A nanobody against a dual specificity phosphatase

A proline set within a helix is the most distinctive residue of this site on dual specificity protein phosphatase 13-like from Cyprininae. Tyrosines and acidic residues surround it, on the helix and on neighboring strands. All structures here are models, and each verdict reflects a prediction about the interface, not a binding measurement.

The target sequence is: CFNSCILSICRSVANDRFSVWKLGITRVLNAAHGKMHCQGSHQFYGSTVEYYGVPADDSPSFNLSVYFHPCADYIKEVLSSPGERVLVHCAVGVSRSASLVLAYLMIHQHLSLLEAIKTVKEHRWIFPNRGFLKQLRALDATLR

The starting nanobody is: EVQLVESGGGLVQAGGSLRLSCVASGITIDNSVMAWYRQPPGNERDWVATIGPRSINYADSVKGRFTVSRDNAKNTLYLQMNSLEPEDTATYYCWDLRNGIWGQGTLVTVSS

The two are predicted to dock like this:
């Protein structure tokens, strides 16, 4: 359920289109679109990779929750398509992109926030900021 | 220039219907992930619905009453709102994931 979704903390993979191509990634969801130290655009990845950008700040006051459902729906769409692989990344890869992946697991895999965190931590370190955690807890409450 | 422009808002009696339009220019919405949001007065923007290439998803509060559709030939996203309630009063926005852009919004007021 998680093995086709690549969550990267190393921006060198996201900033290197040969690595993106070599890993078979066909879709990029950049949670730090237009932010410092984050590469990404349709032009950067070429025609074989679809690019989507979310201009999120890694700040407790940033309302990331407005992006939870559309991004979760997008991730589900990609993972439901044969041969499609999605890279979900941000500058550091532990807060913004992690929060979007957690939301996906909660919305579409029906995990609680704690279960989603446990699932992702089996593969990588994550540390959503306290504002994003509050927003994720609110999502958890509405999903029951 | 890349724009999303919503229209179709207005005043409607409870139980009534409205159809909102979101016309895209400078981009194509074909095969895009797009969404409708609403912002009730004095509140934060809430997700309403998402439409992707192969699926549509709705917030529980609007499921069964609201329908999203898209007309690729007119490059337009629609939100059909039926059985409107006063709680549906909000400014409605369309959003495009591919380009990360919002429309300007259209106000819907549902009177009792």
């Amino acid at each position: 359920c998680f093995n086709s979704c690549i969550l990267s903390i190393c921006r060198s993979v996201a900033n290197d289109r040969f690595s993106v191509w070599k890993l078979g990634i066909t879709r990029v969801l950049n949670a730090a679109h237009g932010k410092m130290h984050c590469q990404g655009s349709h032009q950067f990845y070429g025609s074989t990779v679809e690019y989507y950008g979310v201009p999120a700040d890694d700040s407790p006051s940033f309302n990331l929750s407005v992006y939870f459902h559309p991004c979760a729906d997008y991730i589900k769409e990609v993972l439901s398509s044969p041969g499609e692989r999605v890279l979900v990344h941000c500058a550091v890869g532990v807060s913004r992109s992690a929060s979007l992946v957690l939301a996906y697991l909660m919305i579409h895999q029906h995990l609680s926030l704690l279960e989603a965190i446990k699932t992702v931590k089996e593969h990588r370190w994550i540390f959503p900021n306290r504002g994003f955690l509050k927003q994720l807890r609110a999502l958890d409450a509405t999903l029951r | 220039e890349v724009q999303l422009v919503e229209s179709g808002g207005g005043l409607v009696q409870a139980g009534g219907s409205l159809r909102l339009s979101c016309v895209a220019s400078g981009i194509t919405i074909d095969n895009s992930v797009m969404a409708w949001y609403r912002q009730p007065p004095g509140n934060e923007r809430d997700w309403v619905a998402t439409i992707g290439p192969r699926s549509i998803n709705y917030a529980d509060s609007v499921k069964g009453r609201f329908t999203v559709s898209r007309d690729n030939a007119k490059n337009t996203l629609y939100l059909q709102m039926n059985s409107l309630e006063p709680e549906d009063t909000a400014t409605y926005y369309c959003w495009d994931l591919r380009n990360g852009i919002w429309g300007q919004g259209t106000l819907v007021t549902v009177s009792s």

Numbering runs sequentially along each chain, without an antibody scheme. Each round is compared with the parent sequence, the best design up to that point.

The first round is p.Val33Met/p.Trp95Phe. The binder's Val33, in CDR1, rests on target Tyr74, and Trp95, in CDR3, on Tyr67 and Pro70. The pair is computed to be favorable and becomes the parent sequence. The pose shifts: Met33 meets target Tyr52, Phe95 covers Val66 and Tyr67, and binder Arg54 gains a salt bridge to Glu50. The new seating may explain the gain, but neither replacement can be credited alone.

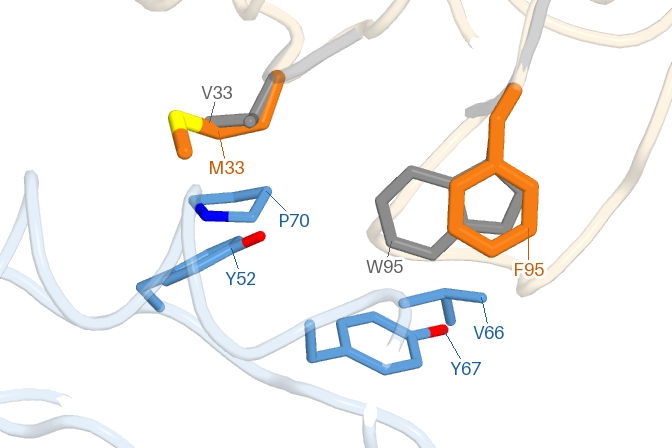
The p.Val33Met/p.Trp95Phe replacements, with old side chains in gray, new ones in orange, and target Tyr52, Val66, Tyr67 and Pro70 in blue. Dashes in these pictures mark polar contacts in a single prediction; the discussion ignores those that don't recur across predictions.

Next comes p.Ser55Gly/p.Phe95His. Ser55, in CDR2, grazes target Glu77, while Phe95 lies against Val66 and Tyr67. The result is computed to be strongly unfavorable, and no reliable pose emerges. Histidine may be too polar for this patch, though glycine could also loosen CDR2.

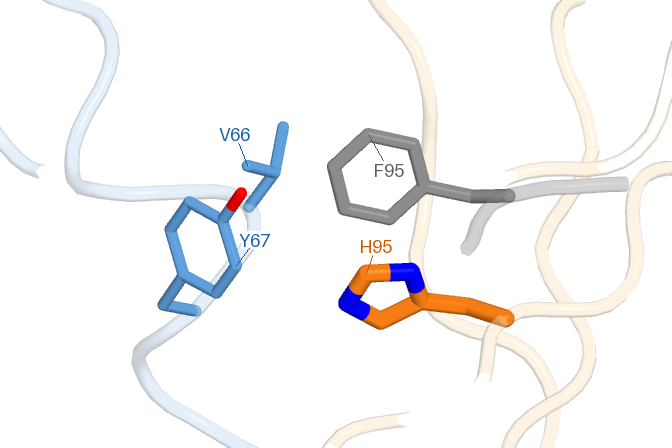
The p.Phe95His replacement beside target Val66 and Tyr67.

Round three tries p.Arg54Pro/p.Leu97Asn. Arg54, in CDR2, forms salt bridges with target Glu50 and Glu77, close to the like-charged Arg27. Leu97, in CDR3, touches target Tyr52, Tyr67 and Pro70. This variant is computed to be highly unfavorable, and its placement is uncertain. Removing the charge or putting an amide among those rings could each be costly.

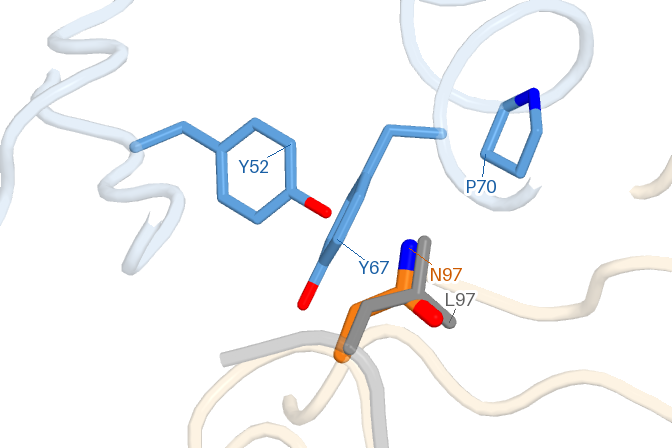
The p.Leu97Asn replacement with target Tyr52, Tyr67 and Pro70.

In p.Asn57Gly/p.Arg98Leu, CDR2 gives up an asparagine resting on target Asp73, and CDR3 an arginine that skims His33, Tyr51, Tyr52, Gly53 and Pro55. The exchange is computed to be about neutral, so the parent sequence stays. Leu98 settles against target His33 and Gly53, while Gly57 scarcely reaches Asp73. A small gain may offset a small loss.

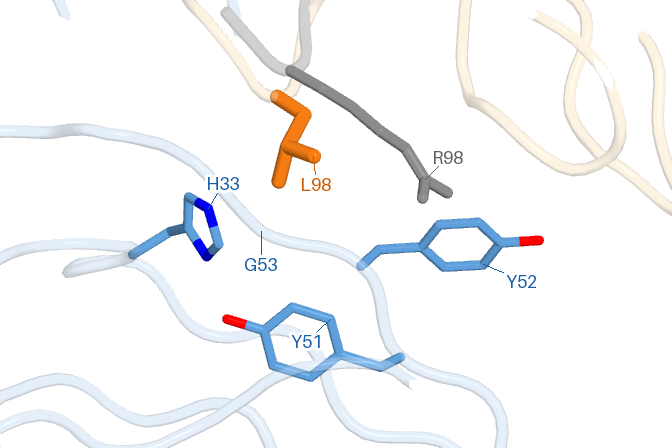
The p.Arg98Leu replacement near target His33, Tyr51, Tyr52 and Gly53.

Round five, p.Phe95Val/p.Leu97Phe, alters the ring on target Val66 and Tyr67 and the leucine on Tyr52, Tyr67 and Pro70. It is computed to be strongly unfavorable. Phe97 keeps the leucine's packing partners and makes a backbone hydrogen bond with target Gly53, but Val95 has no lasting contact. Valine is probably too short to reach the helix.

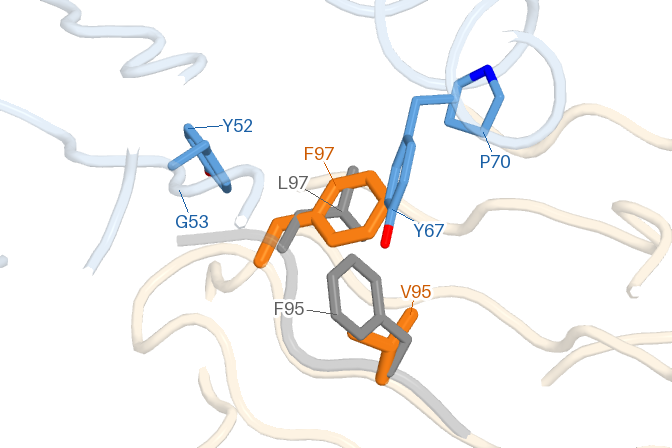
The p.Phe95Val/p.Leu97Phe replacements with target Tyr52, Gly53, Tyr67 and Pro70.

The sixth round is p.Arg98Met/p.Gly100Asn, both in CDR3. Arg98 only skims the target around Tyr52, and Gly100 brushes Pro55 and Tyr67. Together they are computed to be favorable, and both enter the parent sequence. Met98 lies on target Tyr52 and Gly53, while Asn100 lightly touches Pro55, Phe62 and Tyr67. A flexible, uncharged chain plausibly suits this strand, although its contribution is not isolated.

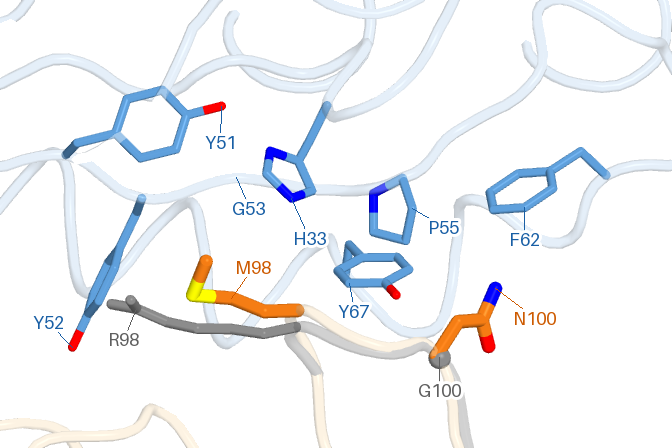
The p.Arg98Met/p.Gly100Asn replacements amid target Tyr52, Gly53, Pro55, Phe62 and Tyr67.

With p.Phe95Ser/p.Asn100His, the changes fall on the ring covering target Val66 and Tyr67 and on the lightly engaged asparagine. The combination is computed to be very unfavorable. His100 packs against target Pro55 and hydrogen bonds to Tyr67, yet Ser95 holds no steady contact. As with valine, lost bulk at 95 is the likely problem.

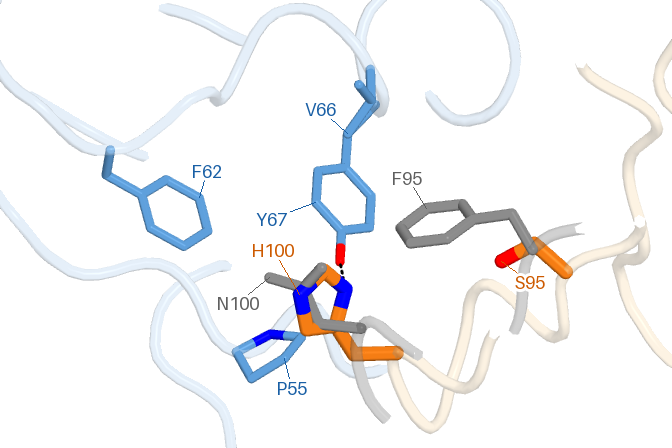
The p.Phe95Ser/p.Asn100His replacements with target Pro55, Phe62, Val66 and Tyr67.

Round eight introduces p.Leu97Arg/p.Asn100Tyr. Leu97 sits on target Tyr67 and Pro70, with a backbone hydrogen bond to Tyr67, and Asn100 grazes Pro55, Phe62 and Tyr67. These replacements are computed to be strongly unfavorable, leaving no trustworthy pose. Arginine would bring charge into a nonpolar spot, and tyrosine might crowd the loop.

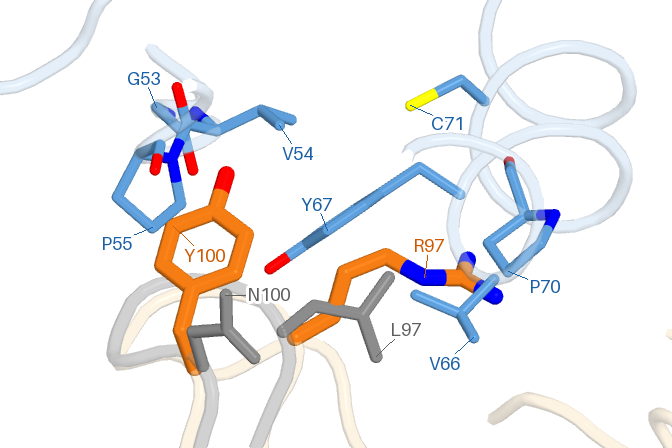
The p.Leu97Arg/p.Asn100Tyr replacements near target Val54, Pro55, Tyr67 and Pro70.

Then p.Asn57Arg/p.Met98Ile changes the residues resting on target Asp73 and on Tyr52 and Gly53, respectively. The outcome is computed to be highly unfavorable, and the model cannot place the binder with confidence. Arginine might be too long, or isoleucine's branch near the backbone awkward, but there are no contacts to decide it.

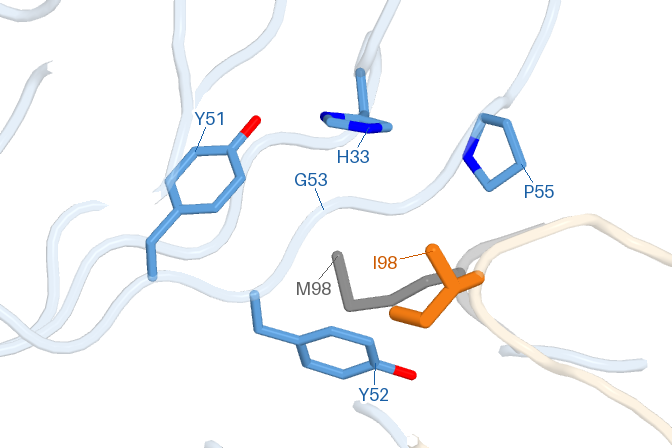
The p.Met98Ile replacement with target His33, Tyr51, Tyr52, Gly53 and Pro55.

Round ten makes p.Pro53Arg/p.Ser55Asp in CDR2, where Pro53 leans on target Tyr52 and Ser55 hydrogen bonds to Glu77. Computed to be essentially neutral, it is not carried forward. Arg53 adds hydrogen bonds to target Tyr52 and the backbone of Tyr51. However, Asp55 puts negative charge beside Glu77, and binder Arg54 loses its salt bridge there. The effects may cancel.

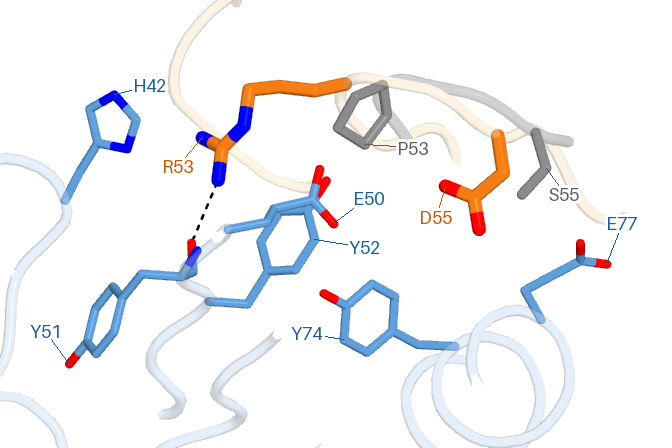
The p.Pro53Arg/p.Ser55Asp replacements with target Glu50, Tyr51, Tyr52 and Glu77.

In p.Asn57Arg/p.Phe95Leu, the asparagine on target Asp73 changes along with the ring on Val66 and Tyr67. The variant is computed to be strongly unfavorable, without a dependable pose. Both designs carrying Arg57 fare this way despite the nearby acid, which casts suspicion on it, but leucine may also be a poor substitute for an aromatic ring.

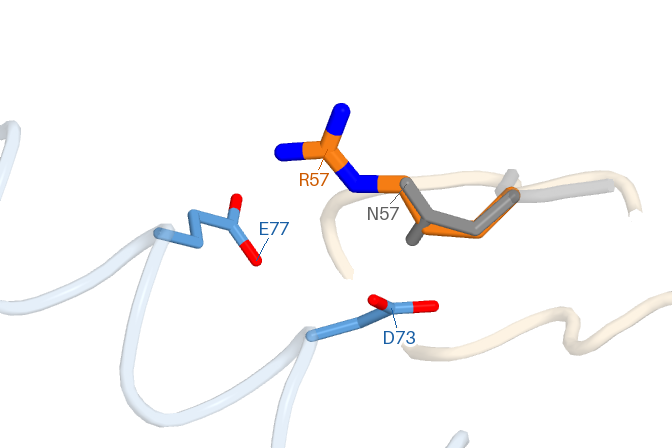
The p.Asn57Arg replacement beside target Asp73 and Glu77.

Round twelve is p.Arg54Tyr/p.Asn99His. Arg54 bridges target Glu50 and Glu77, while Asn99, in CDR3, hardly touches Pro55. This pairing is computed to be very unfavorable. Tyr54 packs against Glu50 and hydrogen bonds to it, and His99 remains peripheral. One neutral hydrogen bond probably cannot replace the salt bridges.

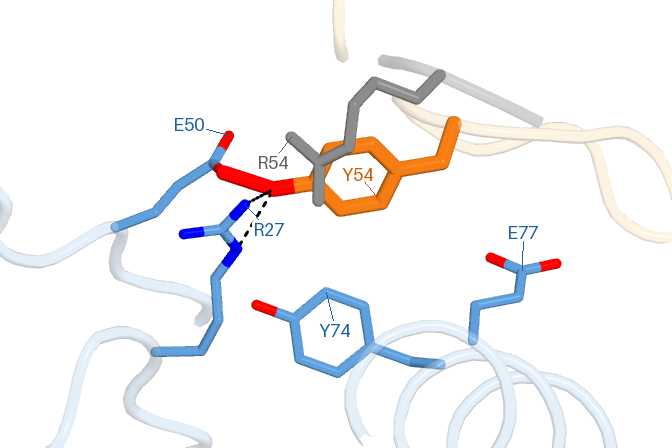
The p.Arg54Tyr replacement among target Arg27, Glu50, Tyr74 and Glu77.

The next round, p.Arg54Tyr/p.Leu97Phe, changes that same arginine and the leucine on target Tyr67 and Pro70. It too is computed to be strongly unfavorable. Phe97 preserves the leucine's contacts, whereas Tyr54 merely lies against target Arg27 and Glu50, and binder Ser55 loses its hydrogen bond to Glu77. The missing positive charge is again the likelier cause.

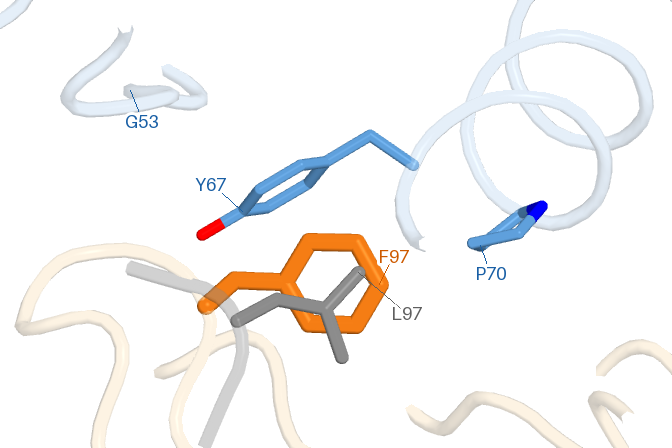
The p.Leu97Phe replacement with target Gly53, Tyr67 and Pro70.

With p.Met33Phe/p.Asn100Gly, the binder swaps a methionine on target Tyr52 and Tyr74 and an asparagine brushing Pro55, Phe62 and Tyr67. The change is computed to be unfavorable. Phe33 additionally reaches target Glu77, and Gly100 forms a backbone hydrogen bond with Gly53. But binder Phe95 leaves Val66 and Leu97 leaves Tyr67, suggesting that CDR3 slips off the helix.

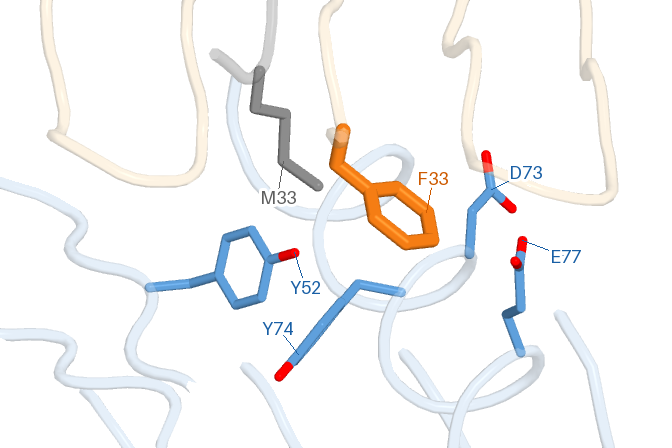
The p.Met33Phe replacement with target Tyr52, Asp73, Tyr74 and Glu77.

Round fifteen combines p.Phe95Trp/p.Leu97Phe. Phe95 covers target Val66 and Tyr67, and Leu97 touches Tyr67 and Pro70. The result is computed to be favorable and becomes the parent sequence. Trp95, the starting residue restored, extends to Pro70. Phe97 fits among target Leu29, Tyr52, Val54, Tyr67, Pro70 and Cys71, keeping the backbone hydrogen bond to Tyr67. The rings appear to fill the space between helix and strands together, so the earlier setbacks with Phe97 probably reflect its partners, Val95 and Tyr54.

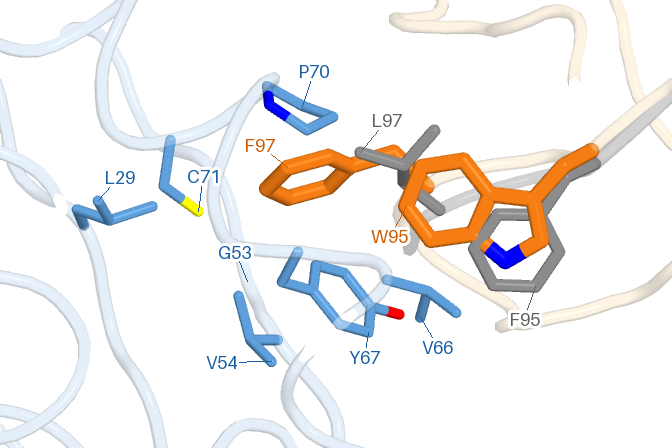
The p.Phe95Trp/p.Leu97Phe replacements with target Leu29, Val54, Val66, Tyr67, Pro70 and Cys71.

This design is the best overall, carrying p.Val33Met/p.Leu97Phe/p.Arg98Met/p.Gly100Asn. Its modelled interface is confident and is computed to be far more favorable than the starting one.

Its sequence is: EVQLVESGGGLVQAGGSLRLSCVASGITIDNSMMAWYRQPPGNERDWVATIGPRSINYADSVKGRFTVSRDNAKNTLYLQMNSLEPEDTATYYCWDFMNNIWGQGTLVTVSS

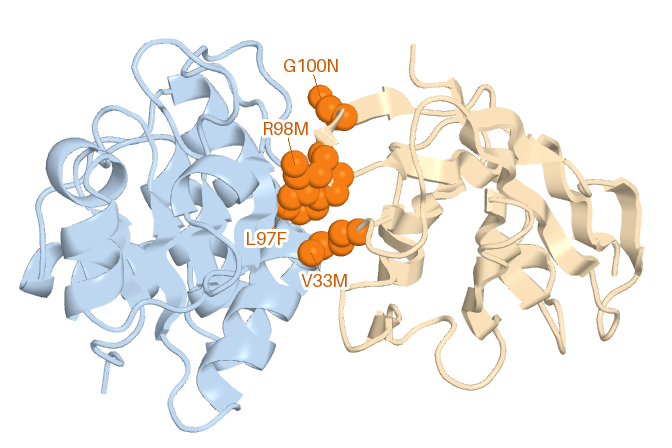
The final complex, with the target in pale blue, the binder in pale orange and side chains that differ from the start as orange spheres.

For this target, the predictions favor a large, nonpolar aromatic at binder position 95, over target Val66, Tyr67 and Pro70, and a hydrophobic residue at 97, with Trp95 and Phe97 the best pair tried. They favor keeping binder Arg54 between target Glu50 and Glu77. Methionines at 33 and 98 flank target Tyr52 in the best design and binder Asn100 rests on Tyr67, though none is tested alone. The unchanged framework residues Tyr37, Trp47 and Trp102 support the contact with the helix.

The predictions argue against small, aliphatic or polar residues at binder position 95, polar or charged ones at 97, loss of the positive charge at 54 and, more tentatively, arginine at 57. In these models, extra hydrogen bonds at the rim do not make up for weakened packing against the helix.